Q: The target is a TetR family transcriptional regulator from Actinomycetes.

Target sequence: MAPPVALIAHVSNSGHGTRVRLTAEARRAQIVHSAIEVIAEEGYGAATFARIARYAGLASSGLISYHFAEKADLMRAVVTAVFGTAYDAIRPRMDAQHSPSAVLREFILASVEFYAAHPHAIAALTAVRGNLRRPDGRPEFGPEIHEPELAELAGYLHDAQRAGEMVAFDTRVVAVSLRAALDGAALEMSRPGHPDPAHYGRELVRLFGAATGRQTEETCPP

Starting binder: MFDFDDFDDDDDDIDEAFKEFDELFDKIEKLADKLASSDDDDDDDDDDLAEEYNELMSLQPRSYFALVFRYARLKWRRRLRRRRR

A model of the two together, with the target as the first chain:
Amino acid sequence: MAPPVALIAHVSNSGHGTRVRLTAEARRAQIVHSAIEVIAEEGYGAATFARIARYAGLASSGLISYHFAEKADLMRAVVTAVFGTAYDAIRPRMDAQHSPSAVLREFILASVEFYAAHPHAIAALTAVRGNLRRPDGRPEFGPEIHEPELAELAGYLHDAQRAGEMVAFDTRVVAVSLRAALDGAALEMSRPGHPDPAHYGRELVRLFGAATGRQTEETCPP
Amino acid sequence: MFDFDDFDDDDDDIDEAFKEFDELFDKIEKLADKLASSDDDDDDDDDDLAEEYNELMSLQPRSYFALVFRYARLKWRRRLRRRRR
């Protein structure tokens, strides 16, 4: 994923109350963030360059046109930024784990926590995916964007089966099912009065733990 | 259901995209192998690996979790090989 743009904006200065100088990358990130907020608050159609510039406090929409040739370019950047934020929030918890079951558990838990913590990002992502079209009329970000993820997850589950760490099941079906469950969690967490994210995540971990057979058998006596 | 026009020129673009994806995984594998060969627990080497991993990940935003799962697979296979020694 792209490096966290908030981190880039902070690298230029660590002094006491000194103004942060914005690089071109930091300006680009400000525009993308403002687009996320406008989409989440006012909807996809309201997210014109003029409205986004006004939200961001920019002197004119020309400053946006310098970075993005057309609305579609900015909307692609919104998708990239949301995936980047998800990656930064989720990957470290997965990387800290040393077994397939633990990696899967933390992927689920951190994903649900992310959805609950970033409702505007999820709303913006959902709106762009529902509205942005290729010239041939097909969605720009259709379900196929997850295919590499599903293939690698299915392969990881298969490796766990071969090692005796998980039971027999169709790894593709489970991977697709998990993706669908997480998409459902993102929708649930974006609603007022949503369930407790920690509880929701634990119940998904329980569901997929039962499906893959990792129960209390972590201590297997000789 | 069957469409002859769907399988022509796009196959070359898809194959090239998969080659770039595989090259990123090869780089990640080499980094993971360097970690496996180290007997020292020095955190400086781990910081360098993490930085290069993040740089490689920034090149393929739509493939983020594919790369994370592949990295997890490689780390775990390496761990299993060490236990068999």

A: All structures and shifts in affinity here are computed predictions, not measurements.

Q: What do Phe21Lys, Phe25Leu, Phe65Gln and Ala66Lys do to the binder?

A: They are expected to reduce affinity greatly, and no reliable bound structure emerges. Binder Phe65 originally nestles against target Tyr87, Ile90, Met94 and Phe107. Polar glutamine probably suits that greasy patch poorly, though the other changes may contribute.

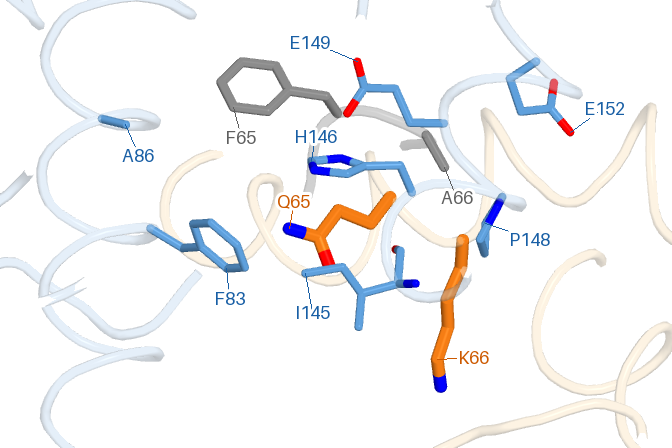
Phe65Gln and Ala66Lys overlaid on the earlier pose, with old side chains gray, new ones orange and target residues, including Ala86, Pro148 and Glu149, blue. The close-ups each come from a single predicted structure, whose polar contacts are dashed; the text goes by what most predictions agree on, which may be fewer bonds.

Q: What about Met57Ile, Ala66Leu and Arg79Met?

A: This design is expected to reduce affinity. The original residues touch target Tyr87, Pro148 and His98, respectively. Leucine may be too bulky beside the target's Pro148, but the new placement is too uncertain to tell.

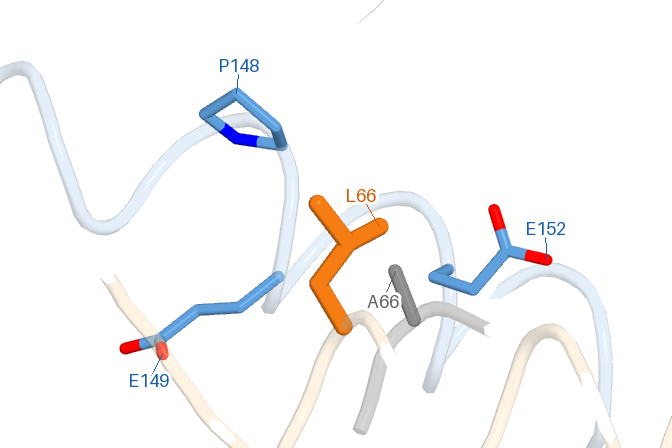
Ala66Leu with target Pro148, Glu149 and Glu152.

Q: And Phe21Leu with Val68Ala?

A: The pair is expected to enhance affinity, and this design becomes the parent sequence for further changes. Binder Ala68 keeps valine's contacts with target Tyr87 and Met94 but gives up Arg91, while position 21 has no lasting contact before or after. The binder shifts, bringing its Arg62 against target Pro148. A smaller side chain at 68 may let the helix settle better.

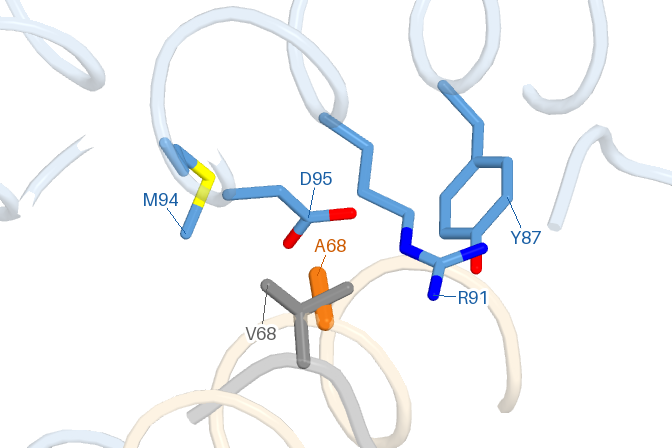
Val68Ala with target Tyr87, Arg91, Met94 and Asp95.

Q: How do Phe25Arg, Met57Leu, Pro61Ala and Ala72Asn fare?

A: They are expected to enhance affinity, and all enter the parent sequence. Binder Met57 has no stable partner by this stage, whereas Leu57 lies against target Arg76, Ala77 and Thr80. Binder Asn72 keeps alanine's contact with target Tyr156 and adds a hydrogen bond to Asp95. Binder Ala61 still meets target Thr80 and Phe83, and removing proline may steady the helix. Binder Arg25 stays unengaged, but a shift brings other parts of the first helix onto the target. No single change can take the credit.

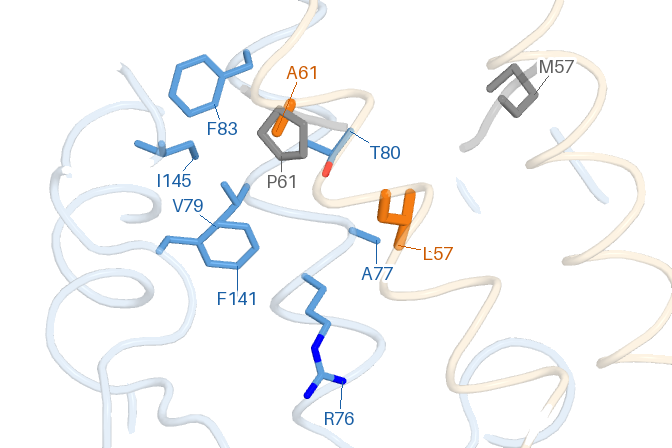
Pro61Ala and Met57Leu with target Arg76, Ala77, Thr80 and Phe83.

Q: What follows from Leu57His and Asn72Asp?

A: These are expected to reduce affinity sharply, leaving no dependable binding arrangement. Binder Asn72 hydrogen-bonds to target Asp95, which would probably repel an aspartate. Histidine may also fit poorly where leucine rests on target Ala77 and Thr80.

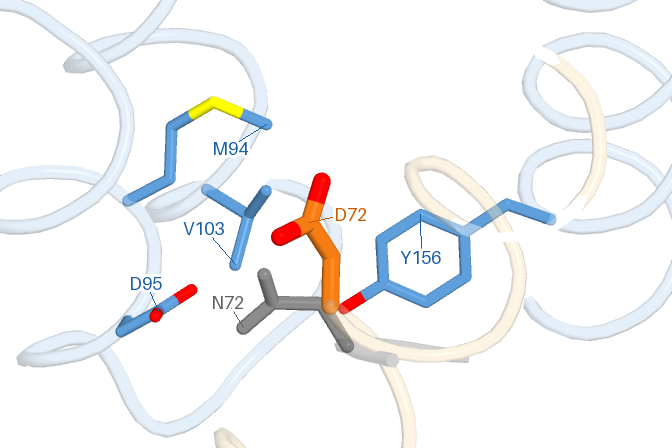
Asn72Asp overlaid on the earlier pose, with target Asp95, Val103 and Tyr156.

Q: What about Ala61Ser, Ala66Arg, Arg79Leu and Leu80Phe?

A: The set is expected to reduce affinity greatly. The binder docks differently: its residue 61 leaves target Thr80 and Phe83 for Arg28 and His67, and its residue 66 loses target Pro148. Binder positions 79 and 80, formerly near target His98 and Ala163, now occupy the patch around Met94 and Phe107. The added hydrophobic groups may encourage a competing placement.

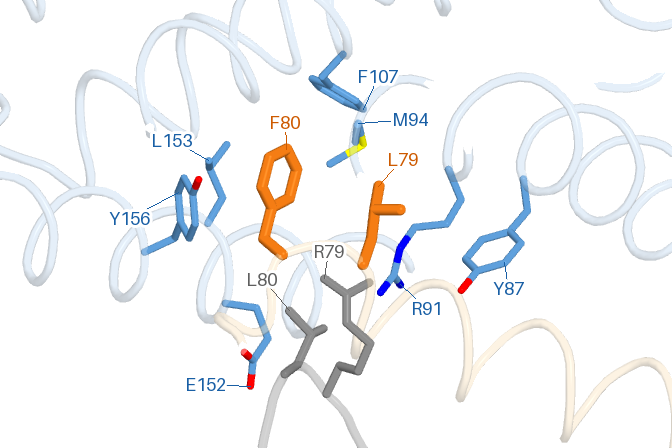
Leu80Phe and Arg79Leu with target Tyr87, Met94 and Phe107, the old binder overlaid on the new pose.

Q: And Arg62Phe, Tyr64Arg and Phe65Met?

A: Together they are expected to reduce affinity substantially. Binder residue 62 moves from target Ile145 and Pro148 to Val79, Phe83 and Phe141. Binder Arg64 gains a salt bridge to target Asp88 but loses Phe83, and binder Met65 loses target Ala86. Some first-helix contacts also go. The new salt bridge apparently cannot make up for the disturbed packing.

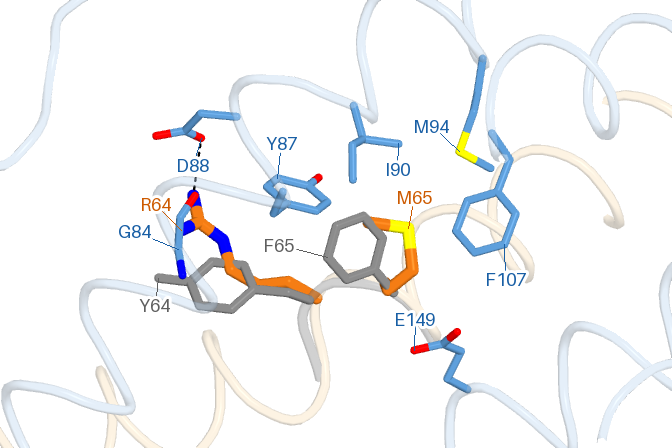
Phe65Met and Tyr64Arg with target Tyr87, Asp88, Ile90 and Phe107.

Q: How does a design with Ala68Asn, Asn72Leu and Leu80Tyr compare?

A: It is expected to reduce affinity. The hydrogen bond to target Asp95 passes from binder position 72 to 68, while the leucine meets target Met94 and Tyr156 and the tyrosine rests on target Ala163. Elsewhere, binder Tyr71 loses target Asp95 and binder Trp76 loses target Tyr156, which may outweigh those gains.

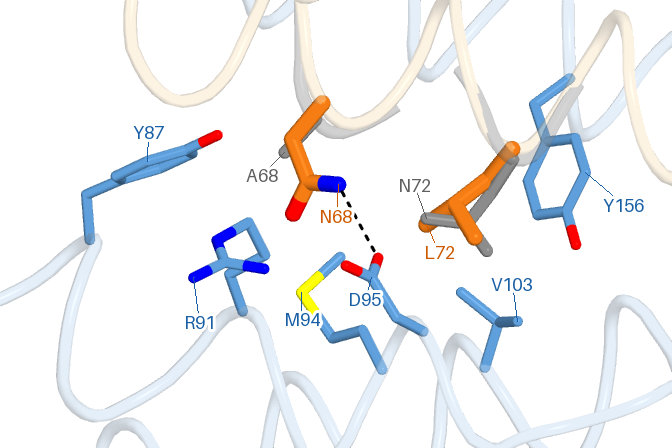
Asn72Leu and Ala68Asn with target Tyr87, Met94, Asp95 and Tyr156.

Q: What happens with Ser58Val, Phe69His and Arg77Tyr?

A: They are expected to reduce affinity greatly, and the binder cannot be placed reliably. In the parent sequence, Phe69 sits among target Met94, Phe107 and Leu153, a hydrophobic pocket probably ill suited to the more polar histidine. Tyrosine also cannot replace binder Arg77's salt bridge to target Asp159.

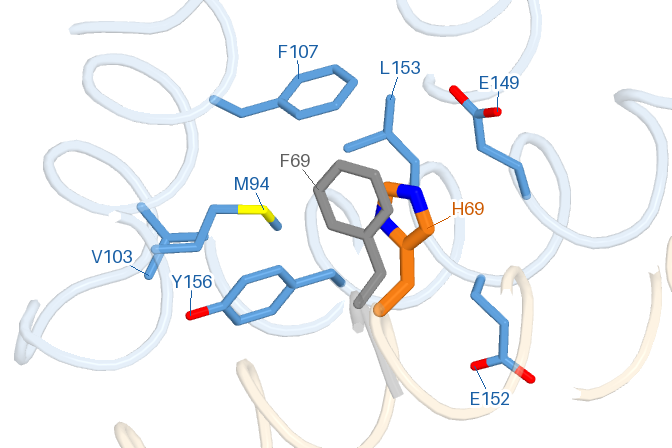
Phe69His overlaid on the earlier pose, with target Met94, Phe107 and Leu153.

Q: And with Phe18Ala, Tyr53Trp, Ala68Glu and Arg73Gly?

A: This combination is expected to reduce affinity steeply, with no convincing complex. Glycine removes binder Arg73's salt bridges to target Glu152 and Asp159 and may loosen the helix. Glutamate puts bulk and charge where alanine fits against target Tyr87 and Met94. The other two original residues only graze the target.

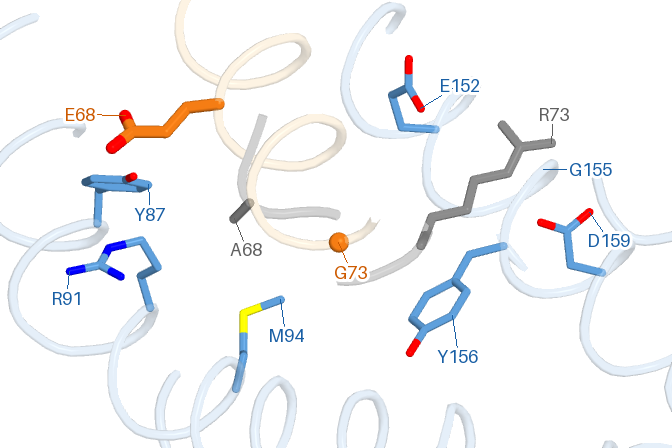
Arg73Gly and Ala68Glu overlaid on the earlier pose, with target Tyr87, Met94, Glu152 and Asp159.

Q: What do Asn54Gly and Phe69Trp do?

A: They are expected to leave affinity about the same, so the parent sequence stays. Binder Trp69 occupies phenylalanine's pocket and also reaches target Val103, Leu104 and Tyr156, while glycine forfeits binder Asn54's hydrogen bond to target Asp73. A gain and a loss may cancel, or both may matter little.

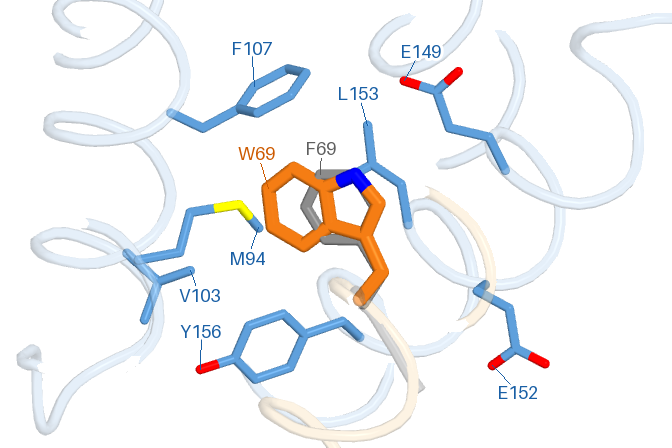
Phe69Trp with target Met94, Val103, Phe107 and Tyr156.

Q: How about Phe18Glu, Ala50Arg and Ala61Thr?

A: These changes are expected to enhance affinity, and they join the parent sequence. Where binder Ala50 has no regular partner, arginine forms salt bridges with target Glu70 and Asp73, despite the target's positive Arg76 nearby. Binder Thr61 stays against target Phe83 and turns simple contact with Thr80 into a hydrogen bond. Binder residue 18 loses only a glancing touch on target Arg91. Either new polar interaction could explain the gain.

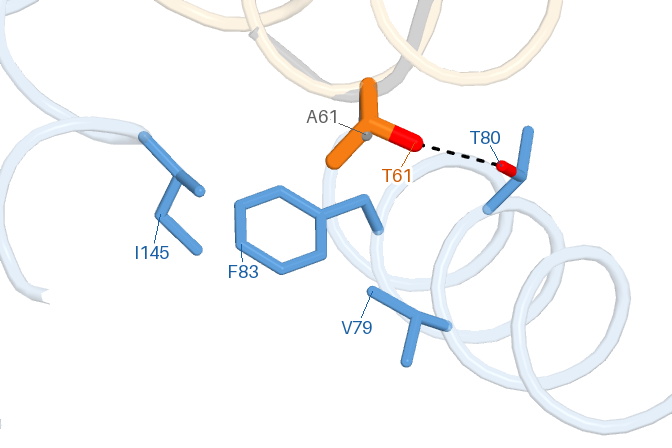
Ala61Thr with target Val79, Thr80, Phe83 and Ile145.

Q: What comes of Arg62Phe, Phe69Tyr, Arg73Lys and Arg79His?

A: The design is expected to reduce affinity greatly, and its docking is unresolved. Tyrosine may bury an unpaired hydroxyl in binder Phe69's pocket. Lysine keeps binder Arg73's charge but may not span target Glu152, Asp159 and the Gly155 backbone as arginine does.

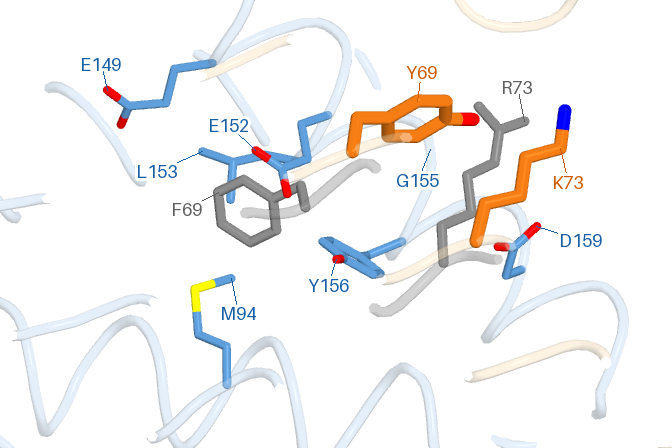
Phe69Tyr and Arg73Lys with target Met94, Glu152, Leu153 and Asp159.

Q: And Glu29Asn, Arg70Lys and Arg85Tyr?

A: They are expected to reduce affinity sharply. Binder residue 29 loses its salt bridge to target Arg28, though it also sheds a like-charge encounter with Glu25. Binder residue 70 lets go of target Glu152, and 85 stays unengaged. As the binder shifts, its Arg50 stops packing against target Glu70. These modest losses do not fully explain so large an effect.

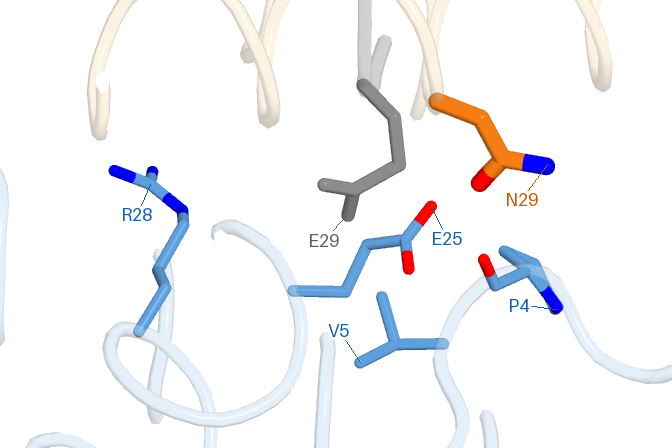
Glu29Asn with target Val5, Glu25 and Arg28.

Q: What about Arg62Met, Phe69Ile and Trp76Phe?

A: This trio is expected to reduce affinity greatly. The binder sits differently, with its residue 62 moving from target Ile145 and Pro148 to Thr80 and Phe83. Binder Ile69 lies outside the hydrophobic pocket, and Phe76 lacks tryptophan's reach to target Asp159, Ala160 and Ala163. The original large rings probably help hold the helix in register.

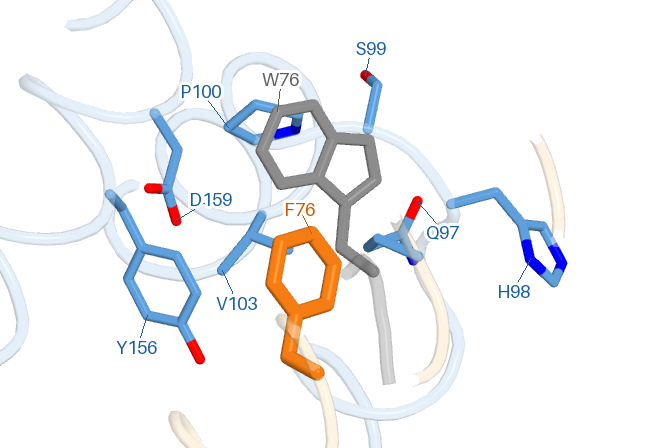
Trp76Phe with target Ser99, Pro100, Val103 and Tyr156.

Q: How do Phe4Tyr, Asp33Ala, Ala68Arg and Arg73Lys fare?

A: They are expected to reduce affinity severely, with no trustworthy bound structure. Arginine probably crowds the space beside target Tyr87 and Met94. Alanine removes binder Asp33's salt bridge to target Arg28, and lysine may again be a poor substitute for binder Arg73.

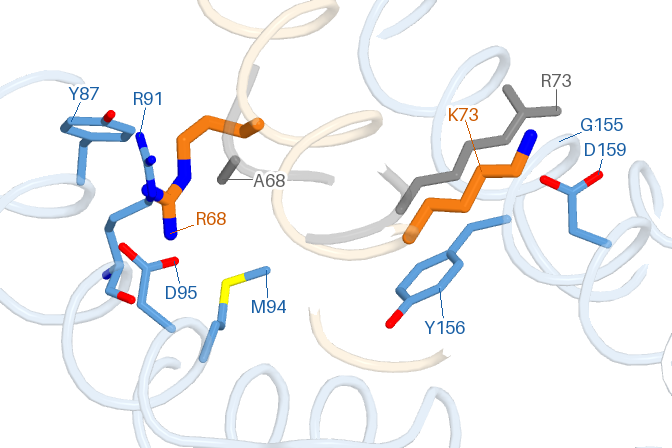
Ala68Arg and Arg73Lys overlaid on the earlier pose, with target Tyr87, Met94 and Asp159.

Q: And Phe4Asp, Tyr53Gly, Tyr71Trp and Arg73His?

A: These are expected to reduce affinity. Binder His73 hydrogen-bonds to target Asp159 but lacks arginine's salt bridges, a plausible cost. Binder Trp71 keeps target Arg91 and loses Asp95. The faint contacts of binder positions 4 and 53 vanish, as does the salt bridge from binder Glu29 to target Arg28.

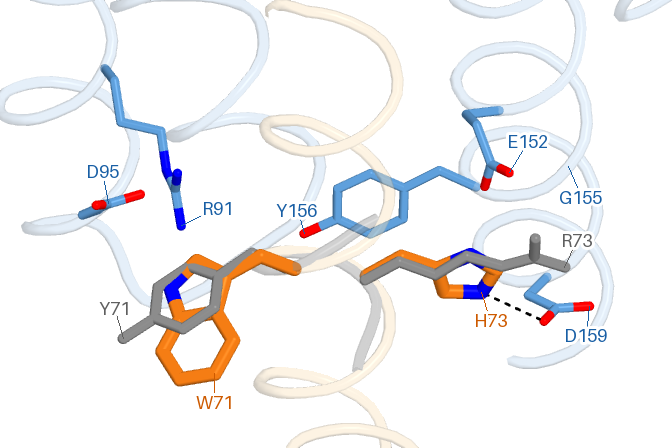
Arg73His and Tyr71Trp with target Arg91, Asp95, Glu152 and Asp159.

Q: Which design comes out best overall?

A: It is the one carrying Phe18Glu, Phe21Leu, Phe25Arg, Ala50Arg, Met57Leu, Pro61Thr, Val68Ala and Ala72Asn. Together these are expected to enhance affinity greatly over the start, and the interface is predicted with confidence.

Final binder: MFDFDDFDDDDDDIDEAEKELDELRDKIEKLADKLASSDDDDDDDDDDLREEYNELLSLQTRSYFALAFRYNRLKWRRRLRRRRR

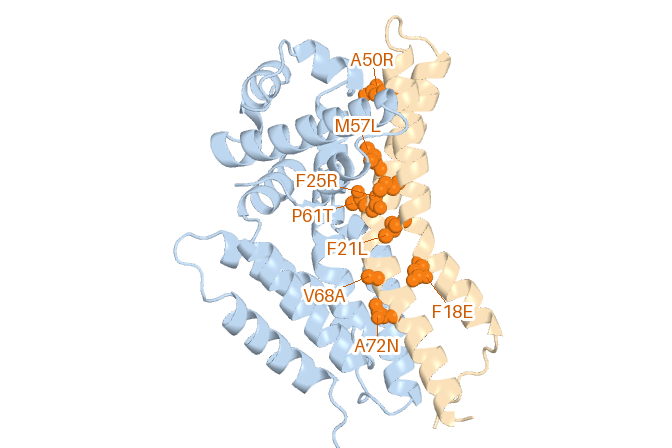
The final complex, with the target pale blue, the binder pale orange and side chains that differ from the start as orange spheres.

Q: What does this target want from a binder?

A: The predictions favor a helix with large aromatic side chains at binder positions 64, 65, 69 and 76, covering the target surface from Phe83 and Tyr87 through Phe107 to Tyr156. Between them, they favor a small alanine at binder position 68 and asparagine at 72 to hydrogen-bond with target Asp95. Binder Leu57 and Thr61 suit the area around target Thr80.

At the edges, the favored designs pair opposite charges: binder Arg73 and Arg77 with the acidic patch at target Glu152 and Asp159, binder Arg50 with target Glu70 and Asp73, and binder Glu29 and Asp33 with target Arg28.

Because the changes come in groups, each preference is an inference. With that caution, the predictions argue against bulk or charge at binder positions 66 and 68, smaller or more polar residues at 65 and 69, an acid at 72, replacing Arg73, and extra hydrophobic bulk at 79 and 80.